Design review of a minibinder against a Dojkabacteria response regulator

The target is the response regulator receiver modulated metal dependent phosphohydrolase from Candidatus Dojkabacteria.

Target sequence: MSKDSNAVLIIEDEKDLLEKHSEIIKSGGYYCINFASGQKGLEYLSKNKGVIDIVVLDLFMDGLDGLDVLRAIKANPSKYGELPVIILTTVASEAIIKEAFESGASSYLLKSQVEKGGLTEELAKYT

Starting minibinder sequence: SKSREFKAKLYILMILLEEFKKEPSDELKNRIEELIKEIREIKPYSSPLNVKQREFDELVRAWQ

Here is the predicted structure of the unmutated complex.
Amino acid sequence: MSKDSNAVLIIEDEKDLLEKHSEIIKSGGYYCINFASGQKGLEYLSKNKGVIDIVVLDLFMDGLDGLDVLRAIKANPSKYGELPVIILTTVASEAIIKEAFESGASSYLLKSQVEKGGLTEELAKYT
Amino acid sequence: SKSREFKAKLYILMILLEEFKKEPSDELKNRIEELIKEIREIKPYSSPLNVKQREFDELVRAWQ
Repeated sequence: MSKDSNAVLIIEDEKDLLEKHSEIIKSGGYYCINFASGQKGLEYLSKNKGVIDIVVLDLFMDGLDGLDVLRAIKANPSKYGELPVIILTTVASEAIIKEAFESGASSYLLKSQVEKGGLTEELAKYT
Repeated sequence: SKSREFKAKLYILMILLEEFKKEPSDELKNRIEELIKEIREIKPYSSPLNVKQREFDELVRAWQ
């Protein structure tokens, strides 16, 4: 993977949305690696340290399974790396937003903000 | 931590500001202004190069 472009890992269990958001990430000039499973995303991170610069993560994977993924990444920097994690989700609850940041989230975006360029704008904050 | 609390409230503020643009209400206005006060109280020290603090200042400026 080239050092000239940042690499984004996106985890989203809805396949059509995963593909749509992956294409938006690529159009912003990023390499994009995607998984429909939090477990496979974590496995990739542990086997490929230093490859990924930013993680984009949906919370609504099998309930709130995405918070477990976030906690795993942030509790284990020697295993996964020191990675900014952007939450990208449909959930706008203040309580859940607070919990995401308490667990180490770097940003929190609504999926409705993607079409307004919100995702690529947010990615730029971490490059 | 205070950094995580700041970030959480900053992103809640951004979401509430977008909601206000779509459907203004006195209740939402009051929550936004309360949240701005809460954020100001979190940071006893700030760096002028802190990107998150600059983002907050810009949101407040646009709100006023």

Nothing here rests on measurement; every structure and every outcome is a computed prediction.

Round 1 makes the edit Glu18Lys in helix 1 of the starting binder, and the predicted effect is strongly negative. Glu18 lies just within reach of target Lys116, whereas the lysine variant cannot be placed on the target with confidence. The edit swaps a negative charge for a positive one beside a target lysine, so repulsion is a plausible cause. The starting sequence remains the working design.

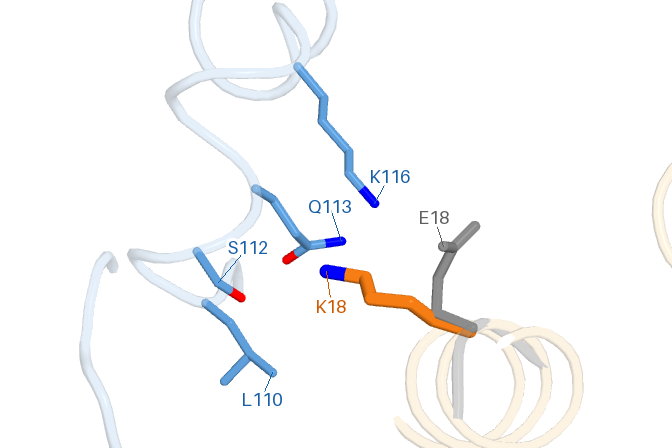
Glu18Lys is overlaid on the earlier pose near target Leu110, Gln113 and Lys116, with the old side chain in gray, the new one in orange and target residues in blue. Dashes in these pictures mark polar contacts in a single prediction; the text goes by what most predictions agree on, which may be fewer bonds.

Round 2 combines Leu10Ile + Leu16Tyr + Lys52Leu and is computed to be unfavorable. In binder helix 1, Leu10 has no lasting contact and Leu16 grazes target Glu94, while Lys52 in helix 3 brushes target Ser106 and Tyr126. The variant docks differently: Ile10 rests on target Phe60, Leu52 meets target Ile96, and Tyr16 has no steady partner. The new hydrophobic surface may encourage this other arrangement, but the three edits cannot be judged separately. The set is dropped.

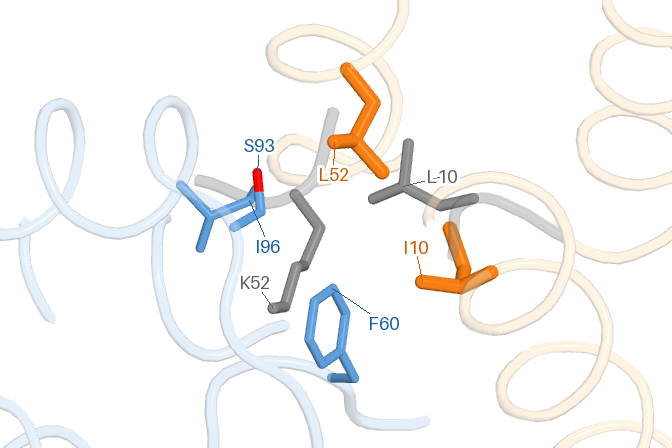
Lys52Leu and Leu10Ile are shown with target Phe60, Ser93 and Ile96, with the old binder overlaid on the new pose.

Round 3, Arg4Tyr + Lys7Met + Tyr11Met, is predicted to be highly deleterious. All three original residues sit in binder helix 1 and lie against target Phe101. Arg4 also contacts target Glu102 and hydrogen bonds to its backbone, while Tyr11 rests against target Ser107, Tyr108 and Glu122 and hydrogen bonds to the serine and the glutamate. No reliable pose emerges for the variant. Methionine has neither the ring nor the hydroxyl of tyrosine, which probably accounts for part of the loss. The working design is unchanged.

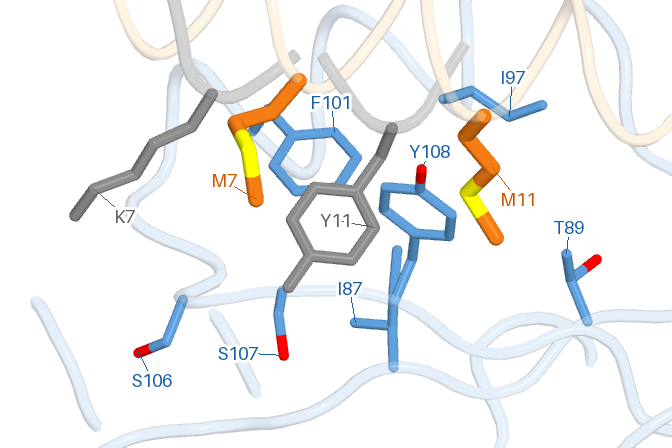
Tyr11Met and Lys7Met are shown near target Ile97, Phe101, Ser107 and Tyr108.

In round 4, Glu55Phe is expected to reduce affinity sharply. Glu55, in binder helix 3, forms a salt bridge with target Lys125, and with phenylalanine there the binder's placement becomes uncertain. The missing charge pair may contribute, but so may a bulky nonpolar ring in a polar setting, so the result does not show that the bridge itself is essential. Glu55 stays.

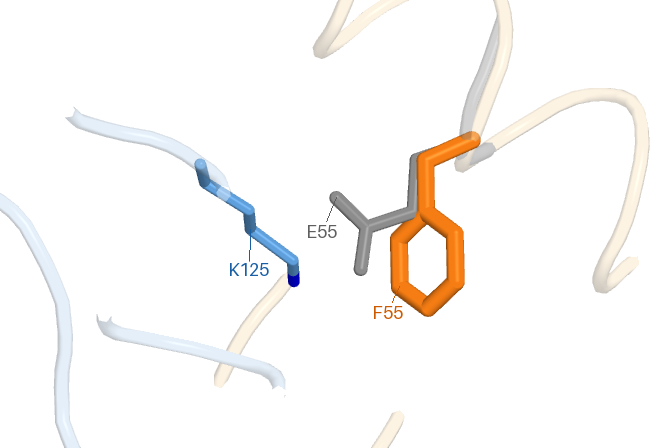
Glu55Phe is overlaid on the earlier pose beside target Lys125.

Round 5 tries Arg4His + Ala8Ile + Glu55Met, with a strongly negative predicted effect. Binder Ala8, in helix 1, fits against target Lys98 and Phe101, where a branched isoleucine may not have room. Histidine may also fall short of the target Glu102 backbone that Arg4 reaches, and methionine cannot form a salt bridge with target Lys125. The variant gives no dependable structure to distinguish these possibilities, and it is set aside.

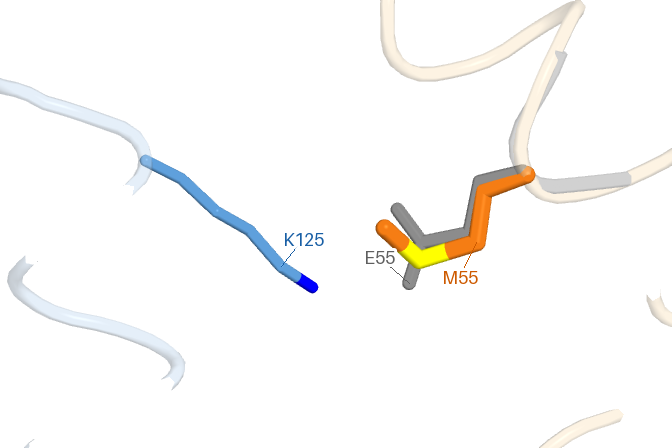
Glu55Met is overlaid on the earlier pose next to target Lys125.

Round 6 introduces Lys7Tyr + Ala8Val + Tyr11Trp and is computed to be very unfavorable. The original binder residues all gather around target Phe101, and enlarging them together leaves no convincing docked arrangement. Crowding is a reasonable inference, since neighboring turns of a helix have little freedom to make room for one another. Tryptophan also lacks the hydroxyl that suits Tyr11 to target Ser107 and Glu122. None of the edits is kept.

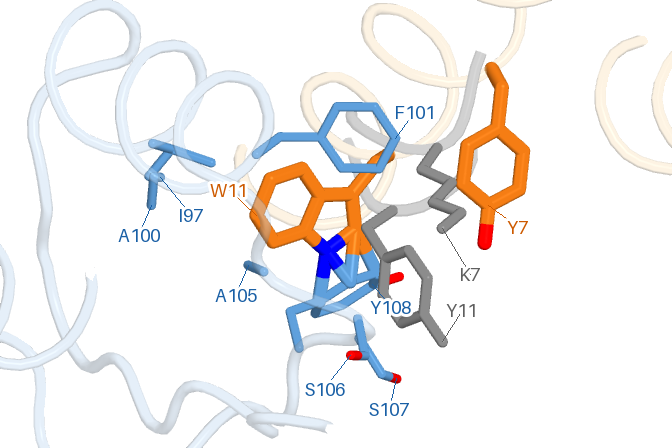
Tyr11Trp and Lys7Tyr are shown with target Ile97, Phe101, Ser106, Ser107 and Tyr108.

For round 7, Tyr11Asn + Ile12Lys, the expectation is a large reduction in affinity. Ile12, in binder helix 1, nestles against target Glu94, Ile97 and Lys98, next to the patch that Tyr11 covers. The variant has no trustworthy pose. Asparagine is probably too short to stand in for tyrosine, and lysine would bring a positive charge to the nonpolar Ile97 and the like-charged Lys98 of the target. Either edit could be responsible, and both are discarded.

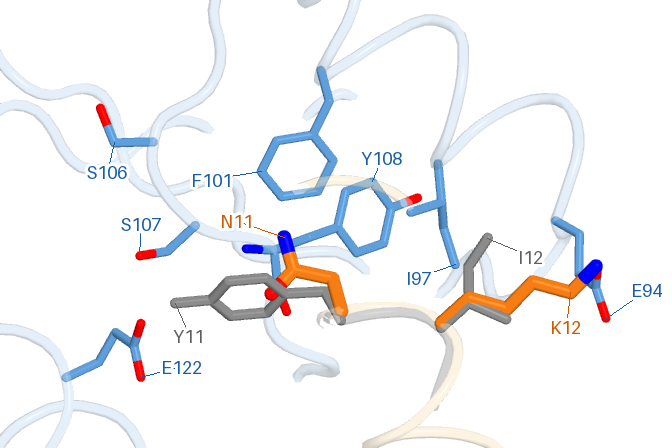
Tyr11Asn and Ile12Lys are overlaid on the earlier pose near target Glu94, Ile97, Phe101, Ser107 and Glu122.

Round 8 applies Arg4Gln + Lys7Glu + Lys52Asn, which is predicted to be severely deleterious. Binder Arg4 and Lys7 both lean on target Phe101, and Lys52 lightly touches target Ser106 and Tyr126; after the edits, the complex cannot be modelled with confidence. Arginine and lysine have long hydrocarbon stems that can lie along an aromatic ring, and shorter polar side chains may cover it less well. The individual effects are unresolved, and the starting sequence is still the working design.

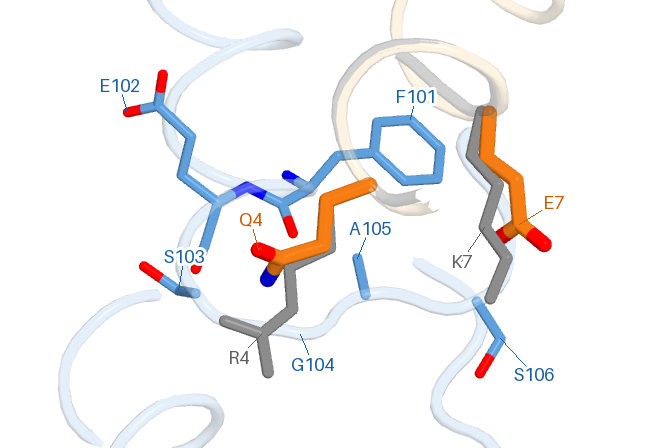
Arg4Gln and Lys7Glu are overlaid on the earlier pose beside the target stretch from Phe101 to Ser106.

Round 9 tests Glu18Gln, and the edit is predicted to be neutral. The faint contact of binder Glu18 with target Lys116 gives way to packing between Gln18 and target Gln113. Read alongside round 1, this suggests that the position can do without its negative charge but does not tolerate lysine's positive one. The working design retains Glu18.

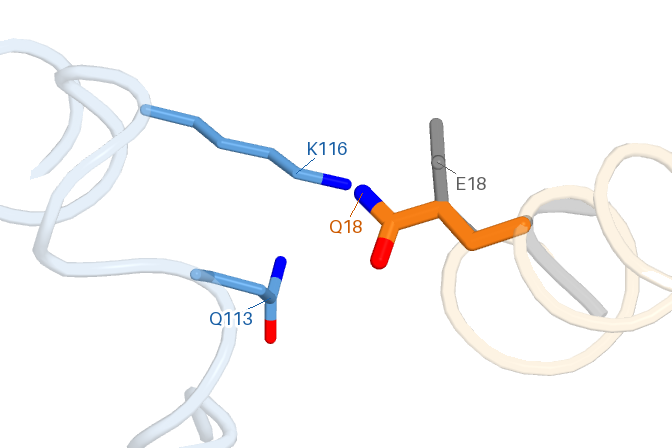
Glu18Gln is shown with target Gln113 and Lys116.

In round 10, Lys22Arg leaves predicted affinity about where it is. Neither side chain makes a lasting target contact from this site near the end of binder helix 1. The exchange preserves the positive charge, which may be why so little changes, and it is not carried forward.

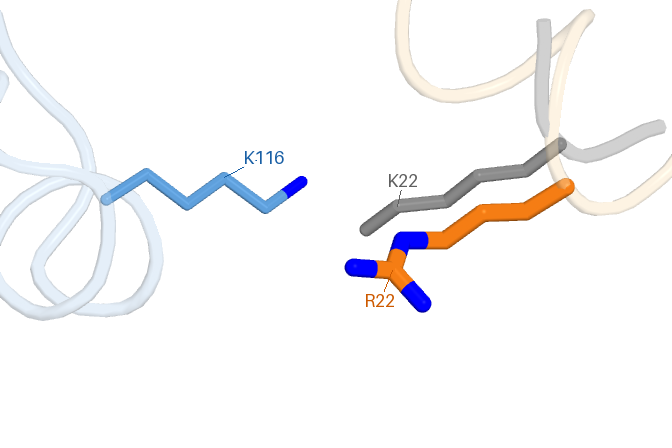
Lys22Arg is shown near target Lys116.

Round 11 pairs Lys22Glu + Gln53Ser and is predicted to be beneficial. Where binder Lys22 has no steady partner, Glu22 forms a salt bridge with target Lys116. Position 53, in binder helix 3, has no persistent contact as either glutamine or serine. The new charge pair is a plausible explanation and agrees with the dislike of lysine at nearby binder position 18, although neither edit is tested alone. Both enter the working design.

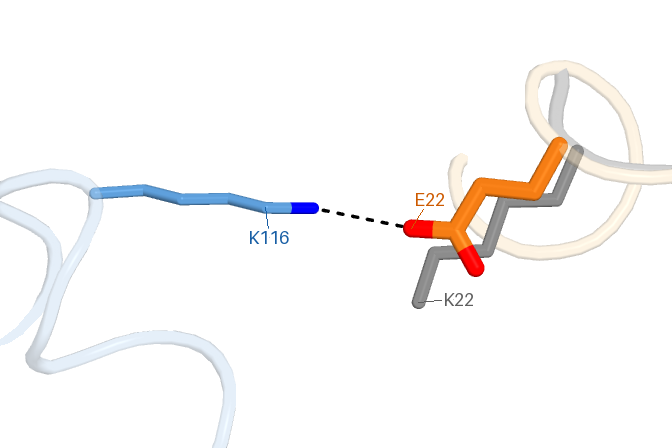
Lys22Glu is shown beside target Lys116.

Round 12 makes the single edit Leu16Tyr, which is expected to enhance affinity. Binder Leu16 only grazes target Glu94, while Tyr16 lies against it and forms a hydrogen bond with it. Tyrosine seems suited to this spot because it offers a ring for packing and a hydroxyl for a polar partner. The same edit is part of the unfavorable set in round 2, where the pose differs, so a combination can conceal a useful member. Tyr16 joins the working design.

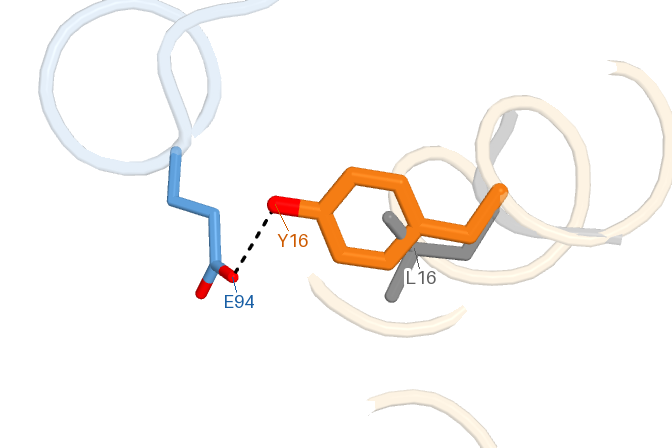
Leu16Tyr is shown with target Glu94.

Round 13, Glu22Met + Arg31Glu, is computed to be strongly unfavorable. In the working design, Glu22 forms a salt bridge with target Lys116, and Arg31 in helix 2 forms one with target Glu94. The variant cannot be docked reliably. Methionine removes the first attraction, and glutamate would turn the second into a repulsion, so poorer charge matching is the likely cause, with each edit's share unknown. Neither is retained.

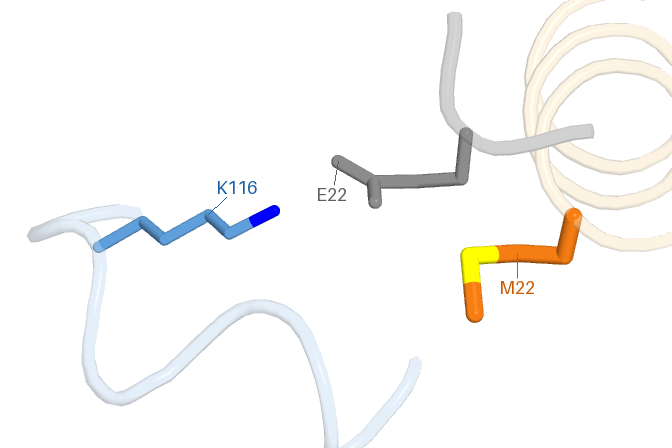
Glu22Met is shown near target Lys116.

Round 14 brings in Lys7Leu + Lys9Leu + Tyr45Asp, and the predicted effect is positive. Contacts at the edited binder sites hardly change: Leu7 rests on target Phe101 as the lysine does, position 9 in helix 1 still just brushes target Lys98, and loop position 45 has no steady contact either way. The difference appears at binder Lys52, which gains hydrogen bonds to the backbone of target Ser106 and to target Tyr126 and no longer sits close to the like charge of target Lys125. Leucine may suit the aromatic ring, and a less positive binder may settle more easily among the target's lysines, but no single edit can be credited. All three pass into the working design.

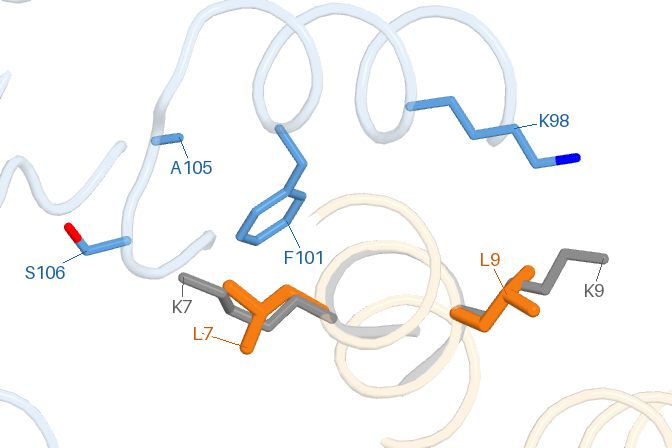
Lys7Leu and Lys9Leu are shown with target Lys98, Phe101, Ala105 and Ser106.

In round 15, Glu19Gln is computed to make no appreciable difference. Glu19, in binder helix 1, has no stable target partner, and Gln19 only skims target Ala92. The position appears too peripheral for this change of charge to matter much, and Glu19 stays.

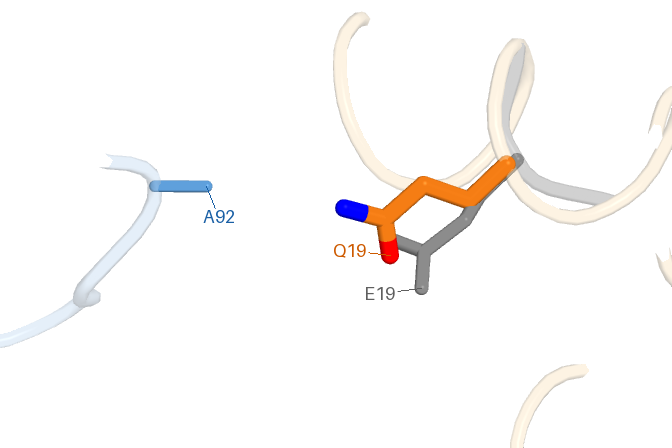
Glu19Gln is shown near target Ala92.

Round 16 tries Ser3Glu + Lys43Ala + Lys52Leu and is predicted to be neutral. Binder positions 3, in helix 1, and 43, in a loop, make no steady contact before or after. Leu52 gives up the hydrogen bonds to target Ser106 and Tyr126. The variant also loses the salt bridge from Glu55 to target Lys125 and one that Glu18 by now makes with target Lys116. The contacts do not explain why these losses cost so little, though they suggest that these polar links are dispensable in this setting. The edits are not adopted.

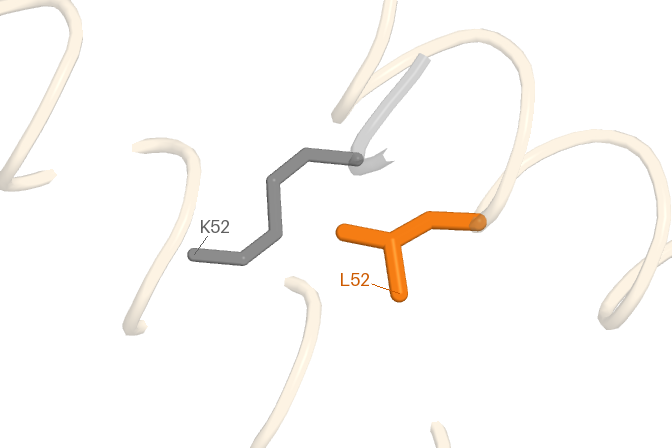
Lys52Leu is shown with the old binder overlaid on the new pose and no target residue near enough to draw.

Round 17 makes the edit Pro48Glu, which is predicted to be highly deleterious. Neither residue has a lasting target contact from this binder loop, yet the interface shifts elsewhere. Binder Tyr16 loses its packing and hydrogen bond with target Glu94, and Tyr11 stops packing against target Glu122. New hydrogen bonds from binder Glu18 to target Gln113 and from binder Arg40 to the target Ser106 backbone do not compensate, nor does a salt bridge from binder Glu33 to target Lys125. Proline restricts the backbone and may hold the loop in a shape that positions the helices. Pro48 is kept.

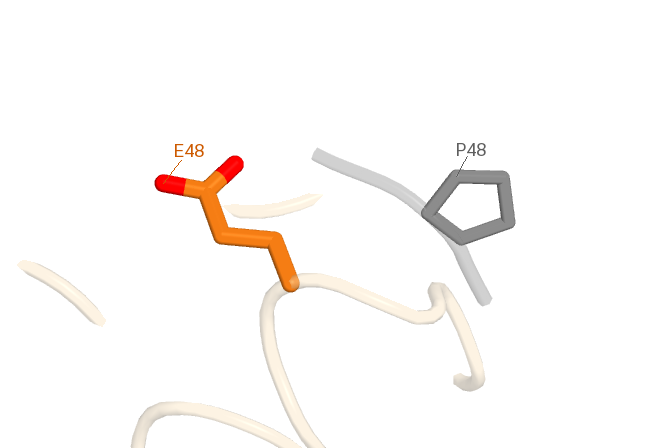
Pro48Glu is shown with the old binder overlaid on the new pose and no target residue within drawing range.

Round 18, Leu17Ile + Lys37Ser + Lys43Ala, is expected to leave affinity essentially unchanged. These binder sites, in helix 1, helix 2 and a loop respectively, have no steady target contact in either form. The salt bridge from binder Glu18 to target Lys116 disappears, again with no evident penalty. The working design stays as it is.

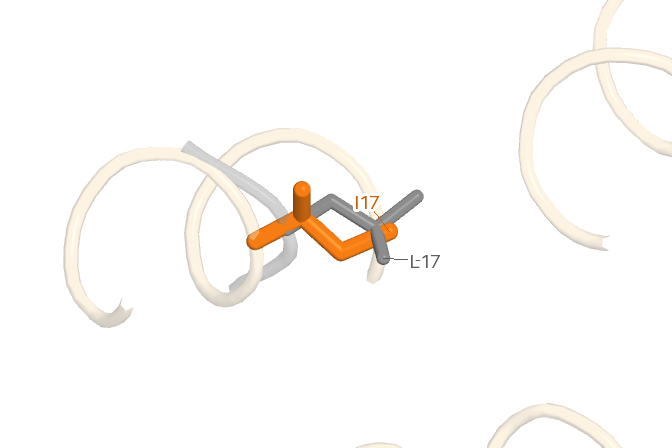
Leu17Ile is shown with no target residue close enough to include.

Round 19 tests Tyr11Ala, and the predicted effect is negative. Binder Ala11 still touches target Phe101 but loses the tyrosine's packing against target Ser107, Tyr108 and Glu122, along with its hydrogen bonds. Binder Lys52 trades its bonds to target Ser106 and Tyr126 for a salt bridge with target Glu122, and is again close to the positive target Lys125. As a lone edit, this supports the inference that the tyrosine side chain contributes in its own right. Tyr11 stays.

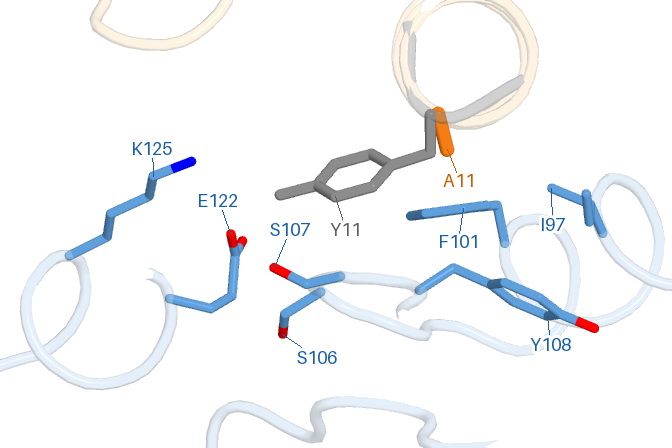
Tyr11Ala is shown with target Phe101, Ser106, Ser107, Tyr108, Glu122 and Lys125.

The best design overall is the working design from round 14, carrying Lys7Leu + Lys9Leu + Leu16Tyr + Lys22Glu + Tyr45Asp + Gln53Ser. It is computed to be far more favorable than the start, and its interface is predicted with confidence.

Final sequence: SKSREFLALLYILMIYLEEFKEEPSDELKNRIEELIKEIREIKPDSSPLNVKSREFDELVRAWQ

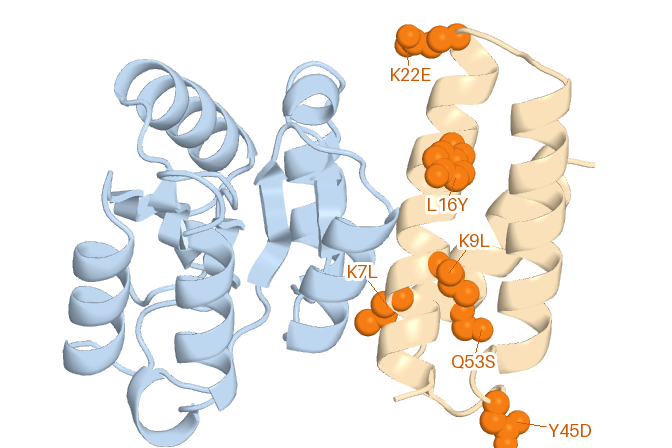
The whole final complex is shown with the target in pale blue, the binder in pale orange and the side chains that differ from the start as orange spheres.

The predictions favor a binder whose first helix lies across target Ile97, Lys98 and Phe101 and the neighboring strand. Binder position 11 is best served by tyrosine, which combines packing with hydrogen bonds to target Ser107 and Glu122. Around target Phe101, the favored arrangement is a long Arg4, an aliphatic Leu7 and a small Ala8, with binder Ile12 and Ile15 supplying nonpolar contact to target Ile97 and Leu110 respectively. The evidence for positions 4, 7, 8 and 12 comes only from combined edits, and position 15 is untested.

Around that core, the predictions favor complementary polar groups: binder Tyr16 and Arg31 for target Glu94, Glu22 for target Lys116, and glutamate or glutamine at binder position 18. Binder Lys52 reaches target Ser106 and Tyr126, and Glu55 pairs with target Lys125, although one variant loses these links at no predicted cost. The changes to avoid in the binder are lysine at 18, phenylalanine at 55, glutamate in place of the loop proline at 48, and removal of the Tyr11 ring. With less certainty about individual edits, the predictions also argue against added bulk around target Phe101, a charge at binder position 12, and an acidic residue facing target Glu94.